Substitutions in a minibinder against holo-[acyl-carrier-protein] synthase

The target was a bacterial holo-[acyl-carrier-protein] synthase, the enzyme that attaches the phosphopantetheine arm to acyl carrier protein. The site was a mostly helical surface where hydrophobic side chains lay among lysines, glutamates and serines.

Target sequence: MIGIDIVNNKRIERAINKYKSKFLEKIYTKSEIEYCLSKKSYIECLSARFAAKEACIKAIYQHCFIKLKMKQIEIIGKKDEGVTVKIYSKDLDLSSLEIMVSISHEKDCSVAIALITKNN

Starting binder, 94 residues: DDDDDDDDRPLFENPENRKELKKIFRELIKVLERNPAGKRLARFVRAFMKNEIATYKQGRLAIEYLRKRIEESGMSEKDKRKAQRLLDRIEDIM

Folding the sequences together gives this model.
Amino acid sequence: MIGIDIVNNKRIERAINKYKSKFLEKIYTKSEIEYCLSKKSYIECLSARFAAKEACIKAIYQHCFIKLKMKQIEIIGKKDEGVTVKIYSKDLDLSSLEIMVSISHEKDCSVAIALITKNN
Amino acid sequence: DDDDDDDDRPLFENPENRKELKKIFRELIKVLERNPAGKRLARFVRAFMKNEIATYKQGRLAIEYLRKRIEESGMSEKDKRKAQRLLDRIEDIM
Repeated sequence: MIGIDIVNNKRIERAINKYKSKFLEKIYTKSEIEYCLSKKSYIECLSARFAAKEACIKAIYQHCFIKLKMKQIEIIGKKDEGVTVKIYSKDLDLSSLEIMVSISHEKDCSVAIALITKNN
Repeated sequence: DDDDDDDDRPLFENPENRKELKKIFRELIKVLERNPAGKRLARFVRAFMKNEIATYKQGRLAIEYLRKRIEESGMSEKDKRKAQRLLDRIEDIM
């Protein structure tokens, strides 16, 4: 199953400027917030993770009909070194699944693709 | 607040402010680290201090986030108040 999402970086920036940590804590894990807020390009960092989380939500829903919330998906790692995904759910058995994510971004937008395969 | 973009200036650009801010940030790290519940936040503060091009806007967001995390933490009440006073001092310089 494949999920894809594209995010406008400025729309994420406006949400952050308006709602500050309320928005951050609604969408991101503490680890994601603390990682991105220390970065030069923190808006791009957060926007890329937003797109990755949405892509994962779409792929997981198509695979097993479970609709996860954004905070239940944690994106770990750097774009250039690969990212891994951690899922927090009582209802989803991930032991037989592999979830792969790829992220790309430029100044205006961030794109992510999520792929779910069976782990045999 | 569409007009706040003029806070894109680097937080650590002024040498005198930079020296004083980093001194207070290091003191904040010590308060956070002596609490098991504060060790992750100390790591975040350390990483933030190394970002020499962090802007005033980014710094204010980090401070606002830290205030919330400190209040929600399992740190002692004495250390929570001390950490919040250190954040107040940082904002006064900013």

Every structure and binding effect here came from a computational prediction, and none was measured. Each variant was built on the best design so far, called the baseline, and compared with it.

R40Q and N51F changed binder Arg40, which lay against target Glu34, and loop residue Asn51, which hydrogen-bonded to the backbone of target Ser38 and Lys39. The predicted hold on the target became far looser, and both were dropped. No reliable pose emerged. Phenylalanine cannot make asparagine's hydrogen bonds, though either substitution could have been responsible.

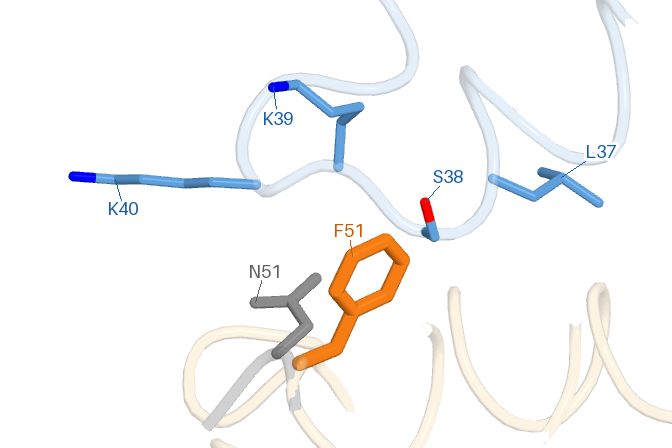
N51F overlaid on the earlier pose by target Ser38 and Lys39, with the old side chain gray, the new one orange and target residues blue. Throughout, dashed lines are the polar contacts of just the one model drawn; some don't hold up in repeat predictions, and the text doesn't count them.

K57R, L61F and Y65Q came next. Binder Lys57 only grazed the target, Leu61 packed against target Ile16, Lys20, Leu24 and Leu37, and Tyr65 rested on target Ile33, Glu34 and Leu37, hydrogen-bonding to the glutamate. Predicted affinity fell far below baseline, and the binder could not be placed with confidence. Crowding at 61 or loss of the ring at 65 may have disrupted the hydrophobic contact.

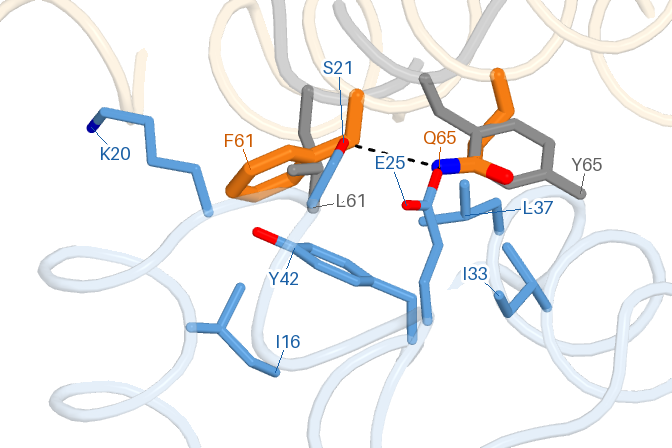
L61F and Y65Q near target Ile16, Ile33 and Leu37.

K57Q and L61I revisited two of those positions, together with E64D, where the binder's glutamate hydrogen-bonded to the side chain and backbone of target Ser21. Per the model, affinity probably rose, and all three were carried forward. Gln57 hydrogen-bonded to target Asn17, Ile61 packed against target Ile16, Leu37 and Tyr42, and Asp64 kept the serine bonds while touching target Lys20. Any of these could have helped.

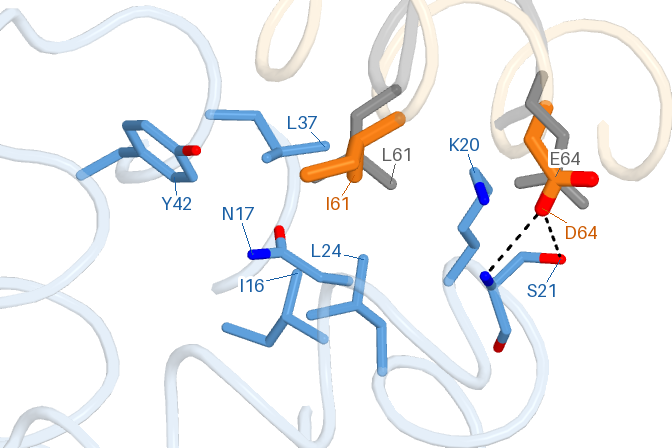
L61I and E64D with target Ile16, Lys20, Ser21, Leu37 and Tyr42.

F44H and A47S altered the binder's third helix, where Phe44 covered target Glu34 and Leu37 and Ala47 grazed target Ser38. This variant seemed, in the prediction, to bind much less strongly. His44 hydrogen-bonded to the backbone of target Glu34 but left Leu37, while Ser47 added nothing. The polar bond apparently did not make up for the lost hydrophobic packing.

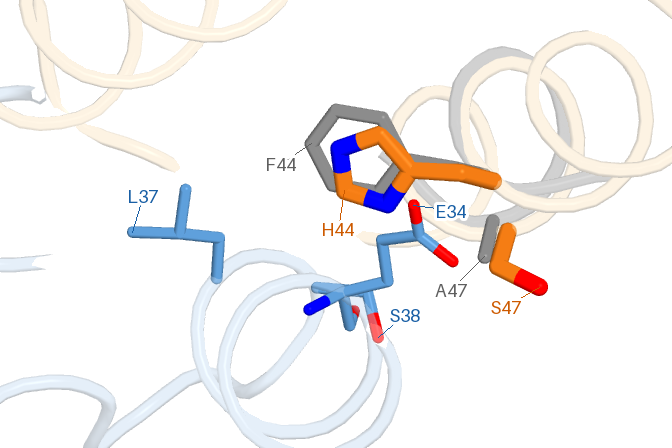
F44H and A47S beside target Glu34, Leu37 and Ser38.

I63V changed a residue with no lasting target contact, and R69Q replaced an arginine that formed a salt bridge with target Glu34 but sat near the like-charged target Lys30. The modelled hold tightened, and both joined the baseline. Gln69 hydrogen-bonded to target Glu25 and still touched Lys30, while binder Arg40 settled against target Glu34 and near Lys30. Relief of repulsion at 69 was plausible, although that substitution was not tested alone.

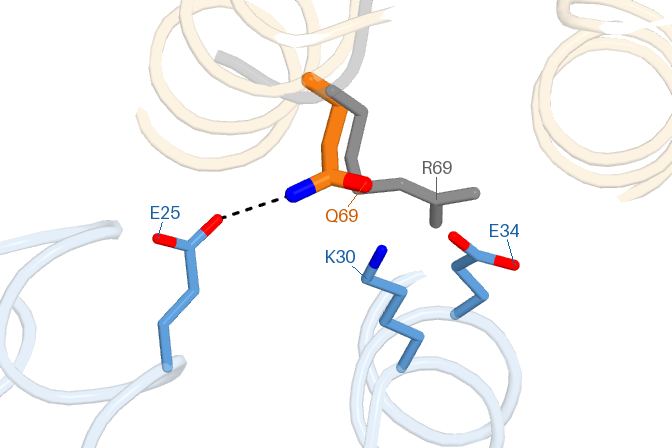
R69Q among target Glu25, Lys30 and Glu34.

D1Y changed the binder's first residue, which made no steady contact, and D64Q replaced the aspartate bonded to target Ser21. Computed affinity dropped, so neither was kept. Tyr1 stayed clear of the target, and Gln64 touched target Lys20 and Ser21 without the hydrogen bonds. Losing those bonds was the likelier cause.

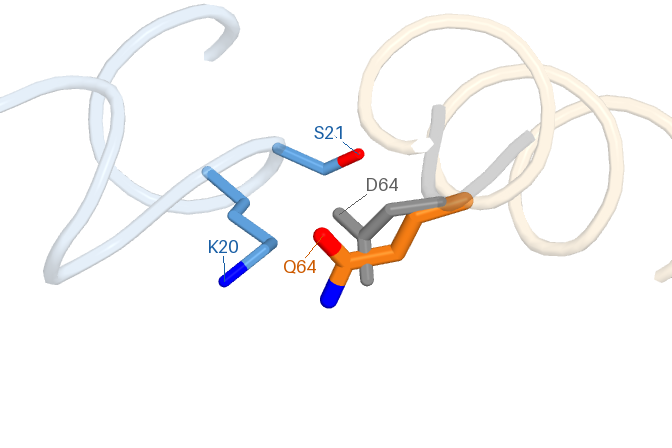
D64Q next to target Lys20 and Ser21.

Q58M and D64N changed that same aspartate and binder Gln58, which hydrogen-bonded to the backbone of target Leu37 and Lys39 and leaned on Tyr42. The model indicated a probable large loss of affinity. Asn64 preserved the serine bonds, whereas Met58 retained only the tyrosine contact. This pointed to the missing backbone bonds, though the lost charge at 64 may also have mattered.

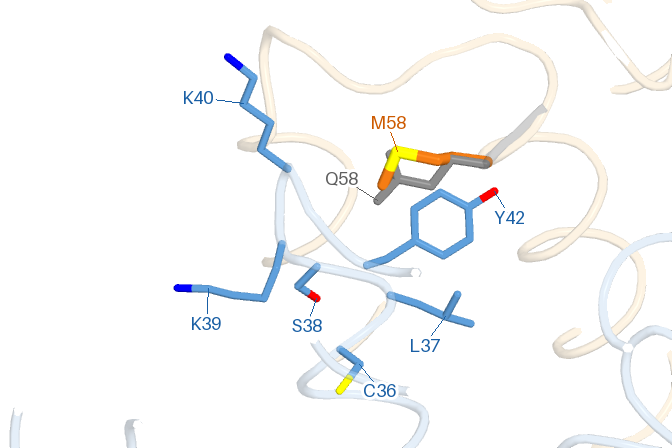
Q58M near target Leu37, Lys39 and Tyr42.

R40I, D64W and E72P replaced the binder's Arg40, now salt-bridged to target Glu34, its serine-bonding Asp64, and Glu72, which sat near the like-charged target Glu25. Binding appeared far weaker in the model, with no dependable pose. Two polar anchors were gone and a proline had entered a helix, so the causes could not be separated.

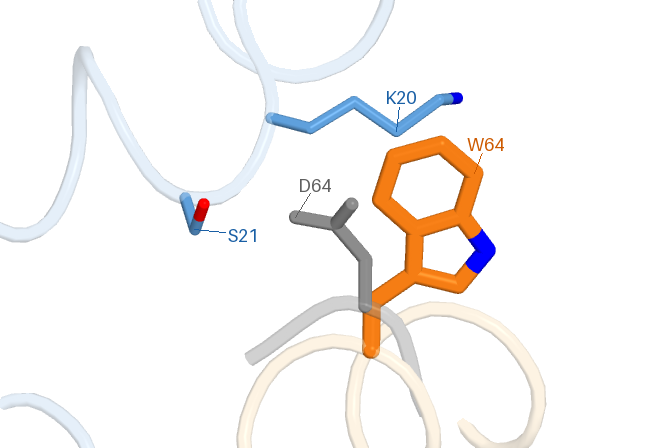
D64W by target Lys20 and Ser21.

I61V and Y65R changed binder Ile61, on target Ile16, Leu37 and Tyr42, and Tyr65, which spanned target Ser21, Glu25, Ile33 and Glu34. The predicted grip loosened greatly, and no trustworthy placement was found. A smaller side chain at 61 and a charged one at 65 presumably suited the hydrophobic patch poorly.

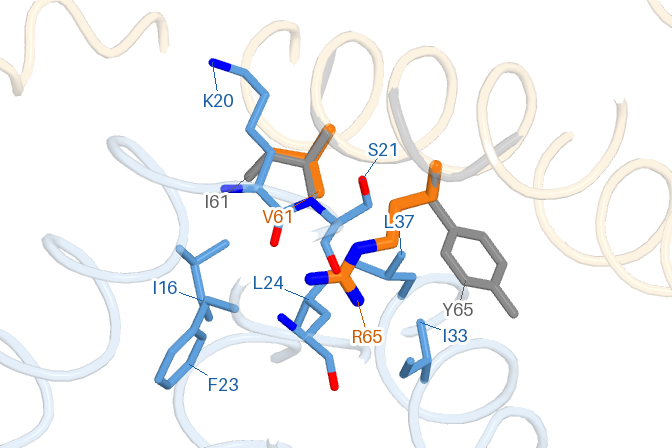
Y65R and I61V overlaid on the earlier pose near target Ile16, Leu24, Ile33 and Leu37.

F44R, N51Q and K68Q altered binder Phe44 on target Glu34 and Leu37, Asn51 on the target backbone, and Lys68, salt-bridged to target Glu25. Modelled affinity sank far below baseline, and the pose was uncertain. Putting a charge beside target Leu37 was one possible cause among the three.

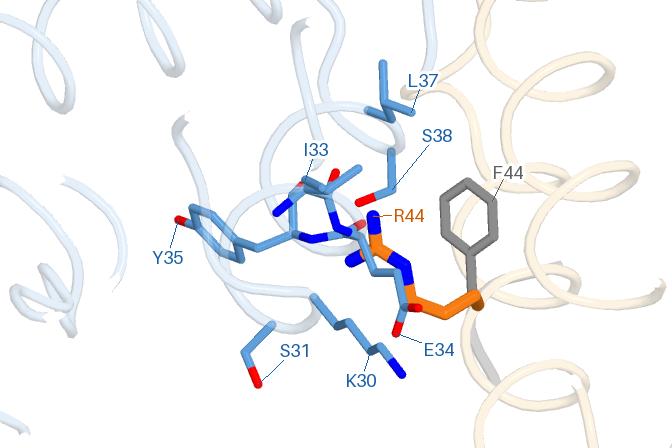
F44R overlaid on the earlier pose by target Glu34, Leu37 and Ser38.

F48L, Q57K and I61D changed binder Phe48, which brushed target Leu37 and Ser38, Gln57, bonded to target Asn17, and the hydrophobic Ile61. According to the model, affinity probably fell sharply. Leu48 touched target Ser38, Lys57 traded Asn17 for target Glu13, and Asp61 hydrogen-bonded to target Tyr42 but abandoned Ile16 and Leu37. A carboxylate in that nonpolar setting was likely costly.

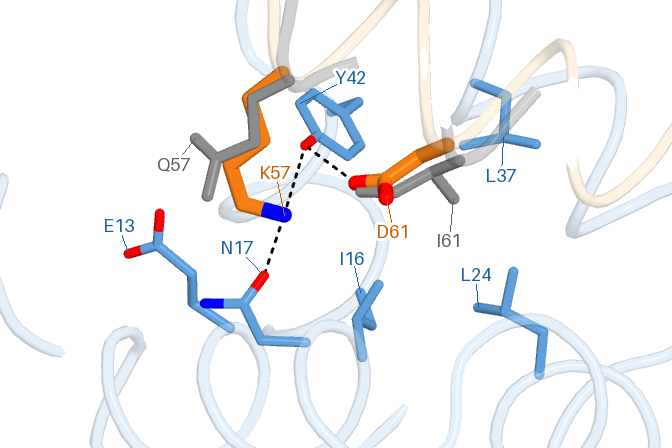
I61D and Q57K with target Glu13, Ile16, Asn17, Leu37 and Tyr42.

A47V and E72I replaced binder Ala47, at the edge of target Ser38, and Glu72, near target Glu25. The variant looked far weaker in the prediction and had no confident placement. The sparse original contacts did not explain this, although valine may have been too bulky.

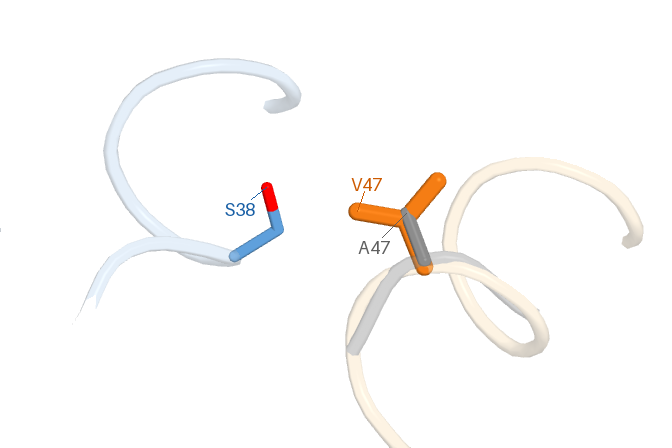
A47V overlaid on the earlier pose beside target Ser38.

I61V and Y65I again changed the two binder residues over the target's hydrophobic patch. The computed hold was much looser. Val61 no longer reached target Tyr42, and Ile65 packed against target Ser21, Leu24, Ile33 and Leu37 but lost Glu25 and the hydrogen bond to Glu34. Hydrophobic contact alone seemed insufficient here.

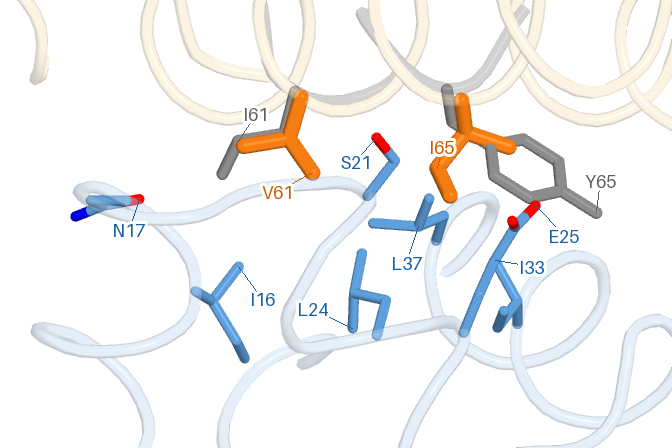
Y65I and I61V among target Ile16, Ser21, Leu24, Ile33 and Leu37.

I53E and K68S changed binder loop residue Ile53, which lay on target Lys40, and Lys68, salt-bridged to target Glu25. Predicted affinity rose above baseline, and both were retained. Glu53 kept the packing and added a salt bridge to target Lys40, while Ser68 hydrogen-bonded to target Glu25. The new charge pair may have driven the gain, but neither substitution was isolated.

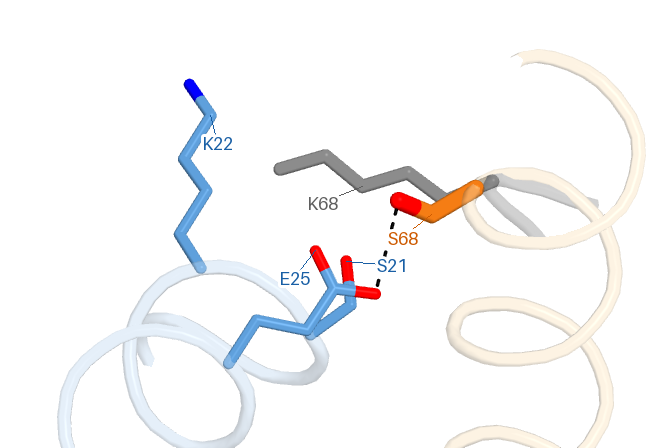
K68S near target Ser21, Lys22 and Glu25.

F44N, A47T and F48S altered the binder helix face that met target Glu34, Leu37 and Ser38. A steep fall in affinity was probable, per the model. Asn44 hydrogen-bonded to target Glu34 but left Leu37, Thr47 still only grazed Ser38, and Ser48 made no lasting contact. Removing both rings likely uncovered the leucine and may have loosened the binder's own packing.

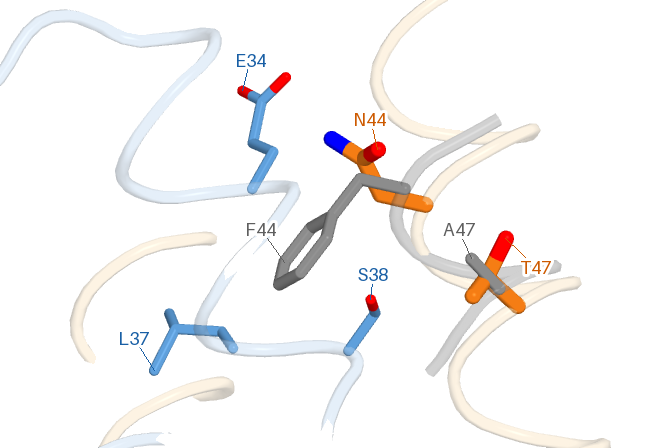
F44N and A47T facing target Glu34, Leu37 and Ser38.

D64Q and Q69Y replaced the binder residues hydrogen-bonded to target Ser21 and Glu25, respectively. This variant seemed to bind far less strongly in the model. Gln64 again touched target Lys20 and Ser21 without hydrogen bonds, and Tyr69 merely packed against target Glu25 and Lys30. These polar partners apparently needed more than contact.

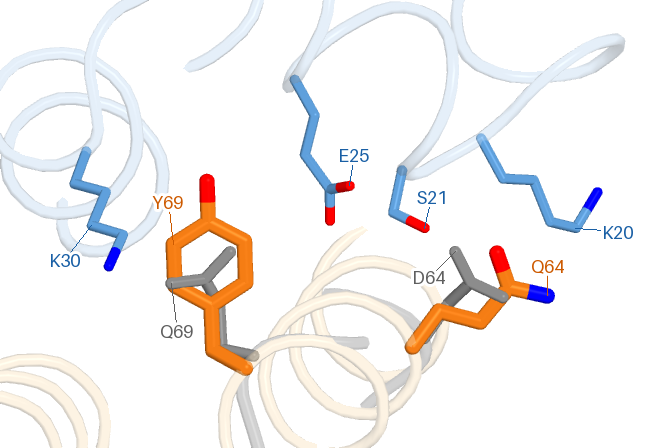
D64Q and Q69Y with target Lys20, Ser21, Glu25 and Lys30.

D7E changed a binder residue without steady target contact, and F44L replaced the ring on target Glu34 and Leu37. The predicted hold loosened, and the baseline stood. Glu7 remained off the interface, and Leu44 touched only the glutamate, suggesting that even a hydrophobic replacement needed enough reach to meet target Leu37.

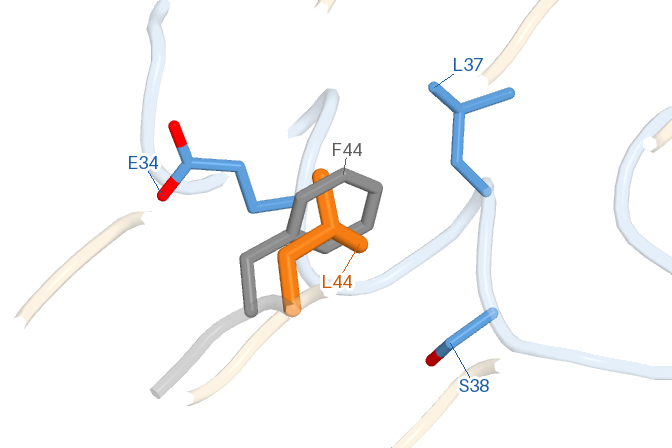
F44L beside target Glu34, Leu37 and Ser38.

A62M and Y65N changed binder Ala62, which skimmed target Leu37, and Tyr65, which covered target Glu25, Ile33, Glu34 and Leu37. Computed affinity ended far below baseline. The binder shifted, with Met62 on target Ile113 and Asn65 hydrogen-bonded to target Ser102 and Ser104. Added bulk at 62 or the missing ring probably made the original site less favorable.

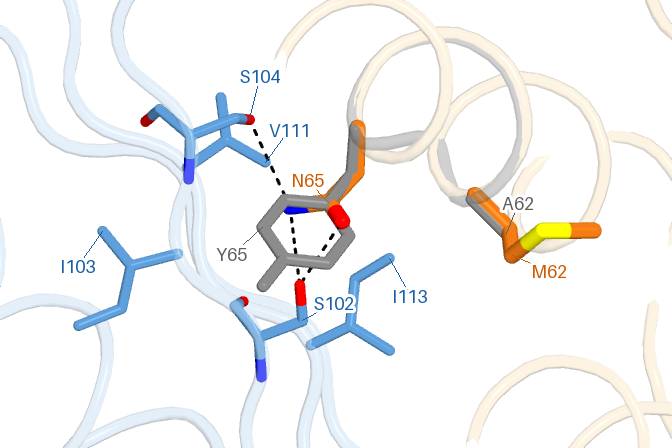
Y65N and A62M, with the old binder overlaid on the new pose, near target Ser102, Ser104 and Ile113.

D7E, F44E and E53L changed the noncontacting binder Asp7, Phe44 on target Glu34 and Leu37, and Glu53, paired with target Lys40. Per the model, affinity probably dropped greatly. Glu44 lost the leucine and put a negative charge beside target Glu34, while Leu53 kept the packing but not the salt bridge. Both electrostatic changes plausibly contributed.

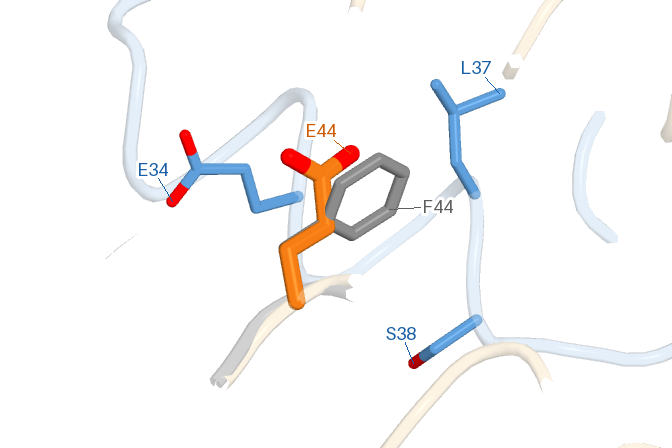
F44E near target Glu34, Leu37 and Ser38.

The best design carried I53E, K57Q, L61I, I63V, E64D, K68S and R69Q. It was predicted to bind far better than the starting design, with a confidently modelled interface.

Final binder: DDDDDDDDRPLFENPENRKELKKIFRELIKVLERNPAGKRLARFVRAFMKNEEATYQQGRIAVDYLRSQIEESGMSEKDKRKAQRLLDRIEDIM

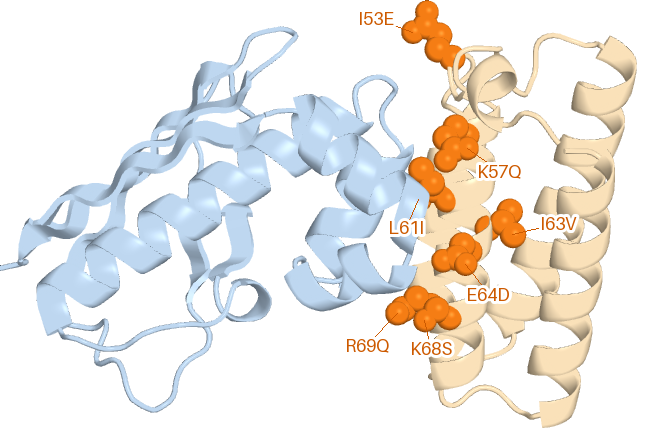
The final complex, with the target pale blue, the binder pale orange and side chains that differ from the start as orange spheres.

The predictions favored a hydrophobic center around target Leu37, covered by binder Phe44, Ile61 and Tyr65, with the tyrosine also hydrogen-bonding to target Glu34. Around it they favored polar side chains with matching partners: Asn51 and Gln58 on the target backbone, Gln57 on target Asn17, Asp64 on target Ser21, and neutral Ser68 and Gln69 on target Glu25. Binder Arg40 and Glu53 supplied opposite charges for target Glu34 and Lys40. Mostly on the evidence of combined substitutions, the predictions disfavored replacing either aromatic residue at 44 or 65, shrinking, enlarging or charging position 61, adding bulk at 47 or 62, and giving up the hydrogen bonds at 58 and 64.